# Designing a minibinder against a MoaD/ThiS family protein

The target is a MoaD/ThiS family protein. Its site spans several strands, neighbouring loops and the C-terminal tail, mixing hydrophobic and charged side chains.

Target sequence: MGQVTFVDETTMGERETGPRLDVAEERLTVRELIRRRMRREEDRRLALKAFTANGLIVLVGDRQVTDLDEEVDLTADTEVTFLRLIPLAGG

The starting binder, a 68-residue helical design: MRARRRAYLDRLIVFFRRESERGELTAESLREEAERVLDEFRKNDGADEEDLDFLASIVKRMLKLVER

This is the structural model for those sequences.
């Protein structure tokens, strides 16, 4: 059983705590973490595209992850932070 | 790992976004700000090599966006 807390950063650089999830999995890929954060399939596609294009930075705790297929251990109350370098919706 | 590291990261993000919006972001201006941030973190808050490598890796990704 894992737990993840999502943290967003606004365009002004402020942190805003998002949803906290309890998940059955002990590990999820970065891809799945991004998909779990987004509710709409269109938003999932945009976020995944932004991640691969370096426009979205994802932190797990205090560590940067750079690969969608990298697995993240969720057994230690993990925080996942999304940092947008470019607007996702304005393009 | 560190609340203070997060503050320096936020400074880089805000700089990146602000200068991009103003049309004044260049690889050179980004490198200059990054050097100031890293130097201040090292001197003022005792950043270790992990902290500096973390911020440097973010700067490298920012530079790739600027230089694409």
């Amino acid at each position: 059983m894992g737990q993840v807390t999502f943290v967003d950063e606004t365009t002004m650089g402020e942190r805003e705590t998002g949803p906290r999830l309890d998940v059955a999995e002990e590990r999820l890929t970065v891809r799945e973490l991004i998909r779990r954060r987004m509710r709409r399939e269109e938003d999932r596609r945009l976020a995944l595209k932004a991640f691969t294009a370096n426009g979205l930075i994802v932190l797990v705790g205090d560590r940067q992850v750079t690969d969608l297929d990298e697995e993240v251990d969720l057994t230690a109350d993990t925080e996942v932070t999304f940092l947008r370098l470019i607007p996702l919706a304005g393009g | 790992m560190r609340a203070r590291r997060r503050a320096y990261l936020d400074r880089l993000i805000v700089f990146f976004r602000r200068e991009s919006e103003r049309g004044e972001l260049t690889a050179e201006s980004l490198r200059e700000e990054a050097e100031r941030v890293l130097d201040e973190f090292r001197k003022n808050d005792g950043a270790d090599e992990e902290d500096l490598d973390f911020l440097a890796s973010i700067v490298k990704r920012m530079l790739k966006l600027v230089e694409r």

All structures and outcomes here are predicted by computation, not measured in a laboratory. Each mutant carries substitutions in the binder and is compared with the baseline, the best design so far.

## F to A at position 54, L to S at position 65

What happens when two helix 3 side chains shrink?

Result: The mutant comes out far behind in the prediction, with no reliable placement. Binder F54 rests on target L59, and binder L65 on target N54 and L85; smaller replacements probably lose that packing.

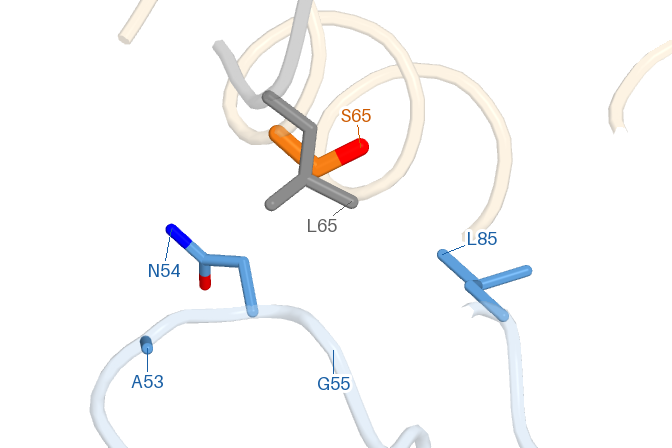
L to S at position 65 (old side chain gray, new orange), near target N54 and L85 (blue). These views use one predicted model apiece and draw its polar contacts as dashes; a bond that most other predictions lack is treated as absent in the text.

## F to T at position 54, R to K at position 61

How do threonine and lysine fare in helix 3?

Result: This pair falls far behind, its position uncertain. Binder R61 hydrogen-bonds to target N54, Q64 and the L56 backbone. Lysine keeps the charge but changes the geometry, while threonine removes an aromatic ring; either could matter.

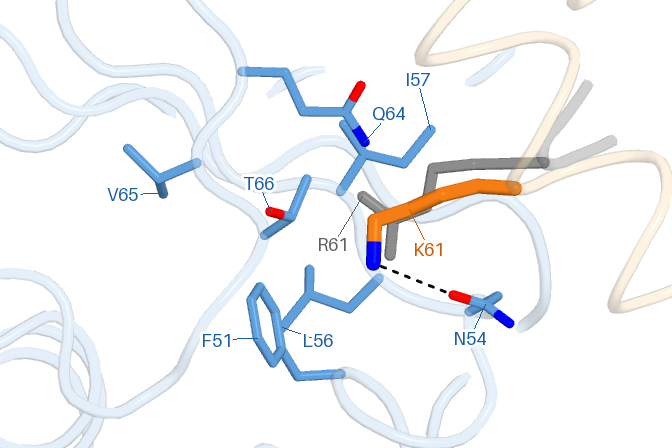
R to K at position 61, near target N54, L56 and Q64.

## R to F at position 5, F to L at position 16, L to M at position 65

What do hydrophobic substitutions across helices 1 and 3 do?

Result: The prediction puts them behind and cannot settle on a complex. Phenylalanine cannot form binder R5's salt bridge to target D62, and the other substitutions reshape side chains lying against target L85.

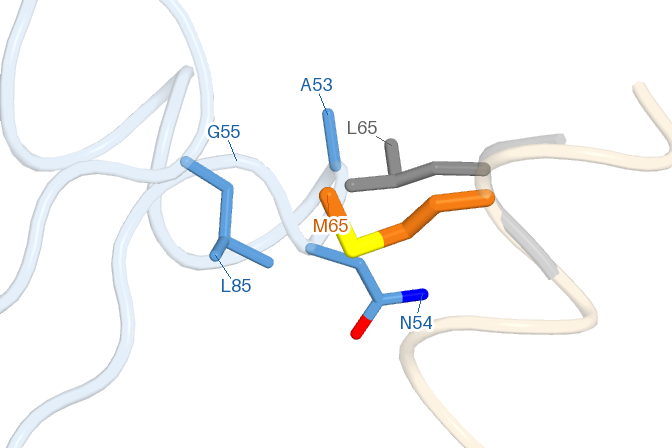
L to M at position 65, overlaid on the baseline's pose near target N54 and L85.

## R to D at position 5, R to Q at position 17

What if helix 1 gives up two arginines?

Result: The mutant comes out far behind, without a dependable pose. Aspartate may repel target D62, and glutamine may not reach the target R84 backbone, which binder R17 hydrogen-bonds.

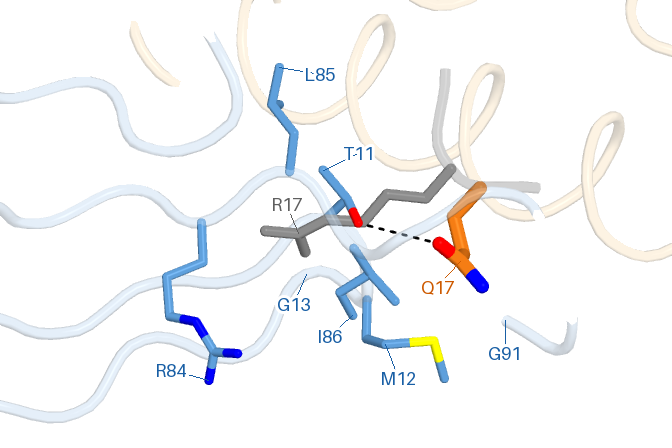
R to Q at position 17, near target M12 and R84.

## R to A at position 5

What does trimming this helix 1 arginine alone do?

Result: It leaves the design behind in the prediction, with its docking unclear. Alanine offers neither the charge nor the side-chain hydrogen bond that engage target D62, suggesting this pairing matters.

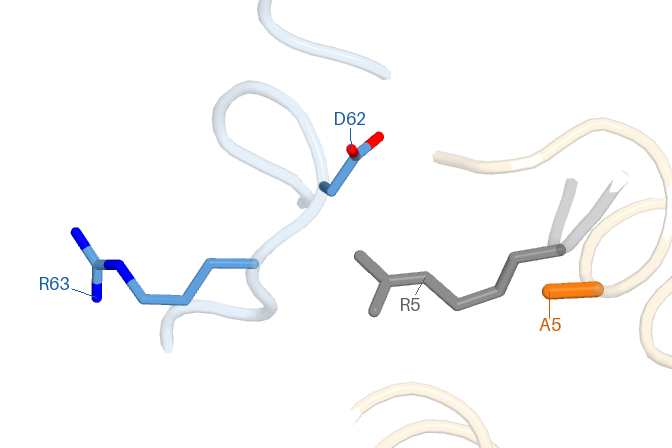
R to A at position 5, near target D62 and R63.

## R to K at position 5, M to I at position 62, K to D at position 64

How do two conservative substitutions and a charge reversal combine?

Result: They come out about level, and the baseline stays. Binder K5 preserves the interactions with target D62. Binder I62 only grazes target L85, and position 64 still just brushes target N54. Helix 1 gains contacts with target E9, T11 and M12 but loses one with L83.

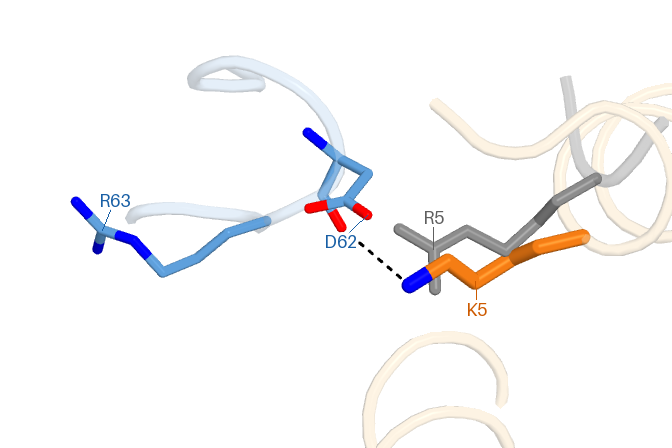
R to K at position 5, near target D62 and R63.

## R to F at position 5, D to S at position 10

What if helix 1 sheds two opposite charges?

Result: The mutant lands behind, with no clear placement. Serine removes a negative charge near target E9, but any relief apparently fails to offset losing the salt bridge to target D62.

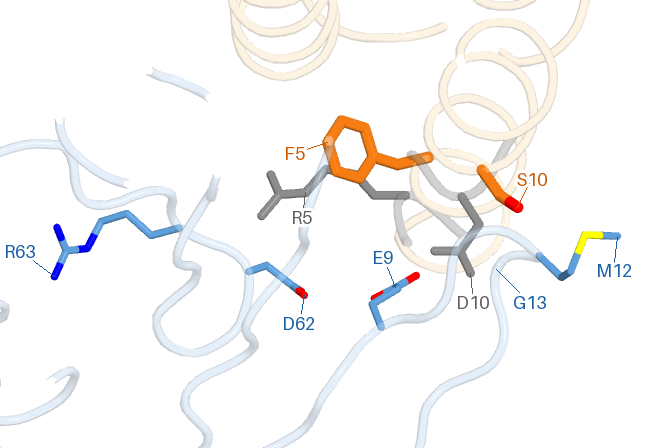
R to F at position 5 and D to S at position 10, with target D62 and E9.

## V to R at position 14, F to Y at position 16, F to D at position 54

How does added polarity play out?

Result: It comes out far behind, leaving the complex unresolved. Binder V14 only skims target M12, whereas the phenylalanines cover target L85 and L59. Aspartate seems poorly suited to facing leucine, though its effect is not isolated.

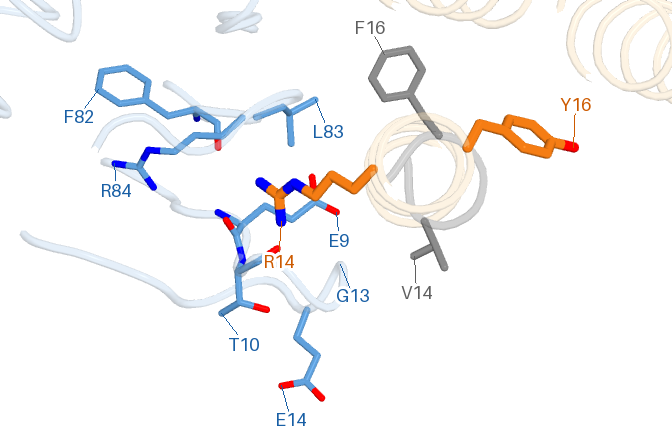
V to R at position 14 and F to Y at position 16, overlaid on the baseline's pose near target E9 and L83.

## R to F at position 6, I to L at position 13, F to V at position 16

What follows from reshaping helix 1's target-facing side?

Result: The design slips behind and has no convincing pose. Binder R6 lies against target R15 despite their like charges, and binder I13 lightly touches target E9 and L85. Shrinking binder F16 may cost more than removing that repulsion gains.

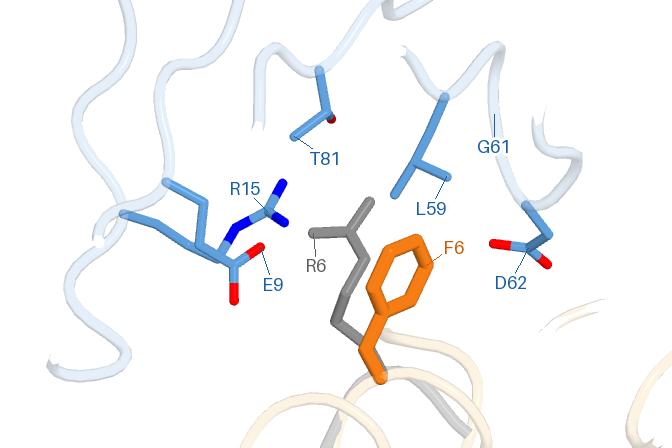
R to F at position 6, near target E9 and R15.

## L to I at position 9, S to L at position 57, R to Q at position 61

What if a packing residue and two hydrogen-bonding residues change?

Result: This mutant comes out behind, its arrangement uncertain. Binder L9 meets target L83, while binder S57 and R61 both hydrogen-bond to target Q64. Losing serine's hydroxyl is one possible cause.

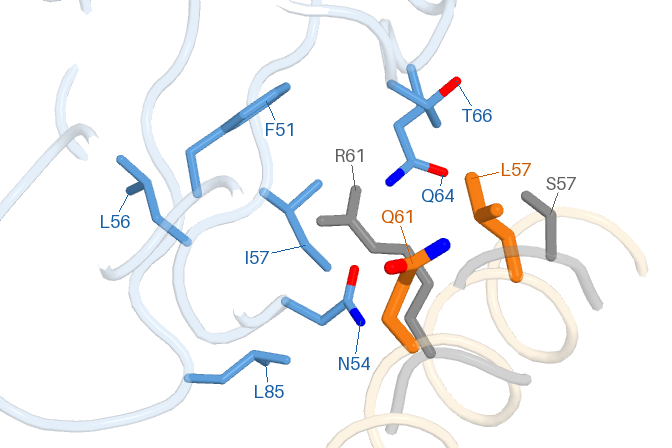
S to L at position 57 and R to Q at position 61, near target N54 and Q64.

## A to P at position 3, L to F at position 65

What do proline and phenylalanine do near the binder's ends?

Result: The mutant comes out ahead in the prediction and becomes the baseline. Binder F65 keeps leucine's contacts with target N54 and L85, adding G55 and I86. Binder F16 and R17 gain target I86 and P87 respectively, while binder L9 loses target L83. The larger ring plausibly helps, but binder P3, though lacking steady contact, may contribute.

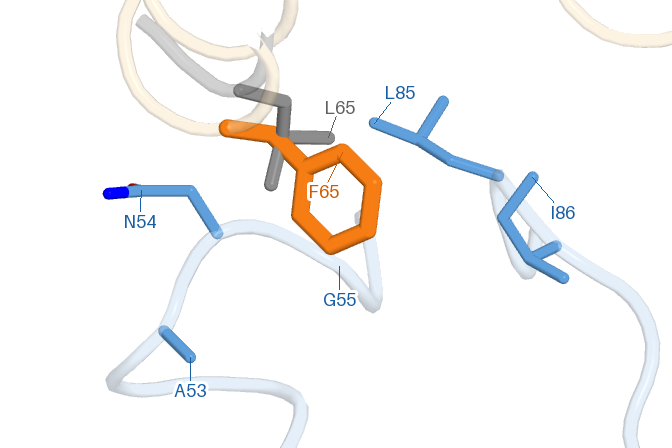
L to F at position 65, near target N54, G55, L85 and I86.

## R to V at position 17

How does valine fare at this helix 1 position?

Result: It falls far behind, with no trustworthy placement. In the baseline, binder R17 forms a salt bridge with target E9, hydrogen-bonds to the R84 backbone and leans on P87. Short, uncharged valine probably cannot replace these interactions.

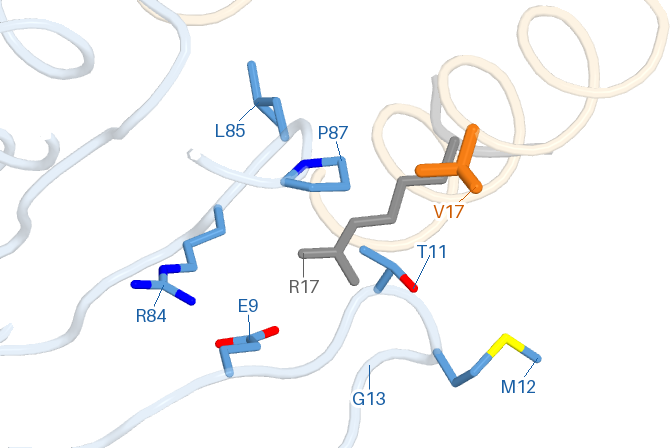
R to V at position 17, near target E9, R84 and P87.

## R to T at position 61

What if this helix 3 arginine becomes small and polar?

Result: The mutant comes out far ahead in the prediction and is the new baseline. Threonine gives up hydrogen bonds to target N54 and the F51 and L56 backbones, keeps one to Q64, and nestles against N54 and I57. Binder I13 gains target L83, and the binder I58 backbone hydrogen-bonds to target Q64. A shorter side chain may let the helix sit closer; lysine and glutamine appear here only alongside other substitutions, so they do not test that idea.

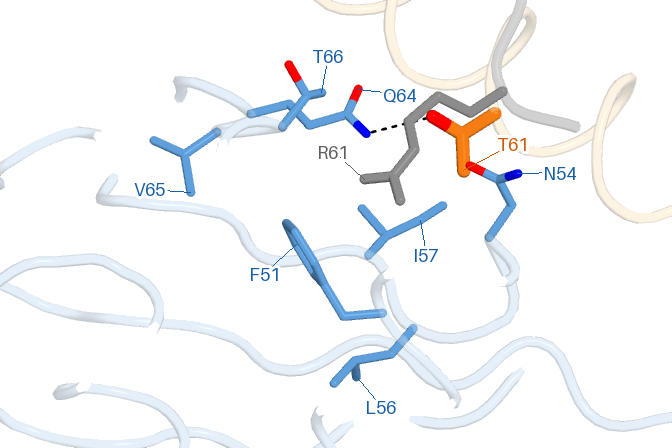
R to T at position 61, near target N54, I57 and Q64.

## A to G at position 34, V to A at position 66

What does trimming helices 2 and 3 do?

Result: The pair ends up behind. Neither position steadily touches the target, before or after, although binder R17 trades packing against target M12 for a hydrogen bond to the T10 backbone. A less stable binder fold is one possible explanation.

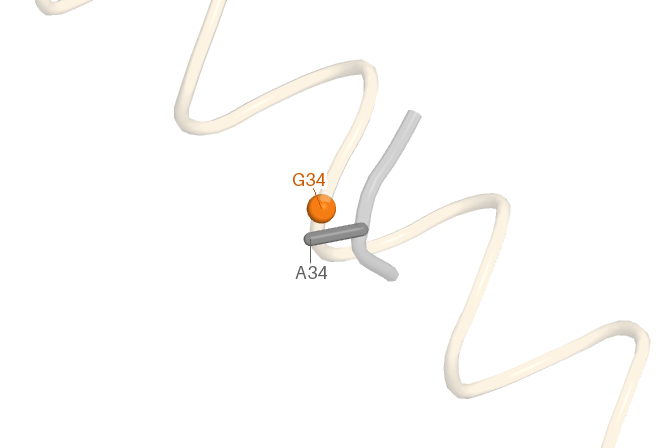
A to G at position 34, with no target residue close enough to draw.

## S to R at position 20, E to L at position 21

How do substitutions facing the target's tail fare?

Result: They come out behind. Binder S20 only brushes target P87 and L88, whereas arginine reaches I86. However, leucine loses binder E21's contact with target L88, and packing against target L83 and M12 disappears, perhaps outweighing the gain.

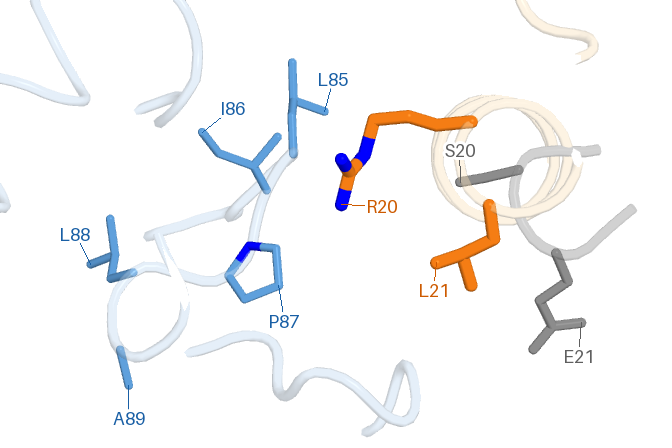
S to R at position 20 and E to L at position 21, near target I86, P87 and L88.

## V to A at position 14, E to A at position 32, R to N at position 68

What about substitutions in helix 1, helix 2 and the terminal loop?

Result: The prediction puts this mutant ahead, and all three are kept. None of these positions holds a steady target contact before or after, so the contacts do not explain the gain.

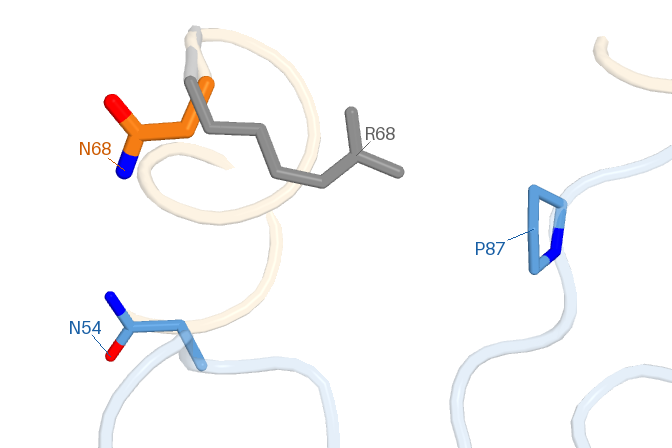
R to N at position 68, near target N54 and P87.

## Which design is best overall?

The last mutant comes out far ahead of the start, with a confidently predicted interface. It carries P3, A14, A32, T61, F65 and N68.

Final sequence: MRPRRRAYLDRLIAFFRRESERGELTAESLRAEAERVLDEFRKNDGADEEDLDFLASIVKTMLKFVEN

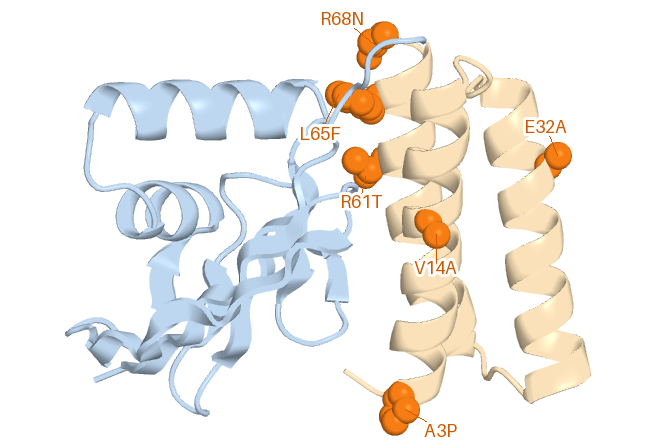
The final complex, with the target pale blue, the binder pale orange and substituted side chains as orange spheres.

## What does this target want from a binder?

The predictions favor an interface carried by helices 1 and 3. On helix 1, they favor a positive charge at position 5, facing target D62, and arginine at 17, which finally engages target M12. Hydrophobic binder I13 and F16 end up against target T11.

On helix 3, they favor small, polar threonine at 61, against target N54, I57 and Q64. Combined substitutions suggest, less firmly, phenylalanine at 54 over target L59, serine at 57 bonding to target Q64, and phenylalanine at 65 across target N54, G55, L85 and P87.

The predictions disfavor removing the positive charges at 5 and 17, or making 54 and 65 small or polar. Preserving every hydrogen bond at 61 appears less important for predicted binding than the fit of the whole helix.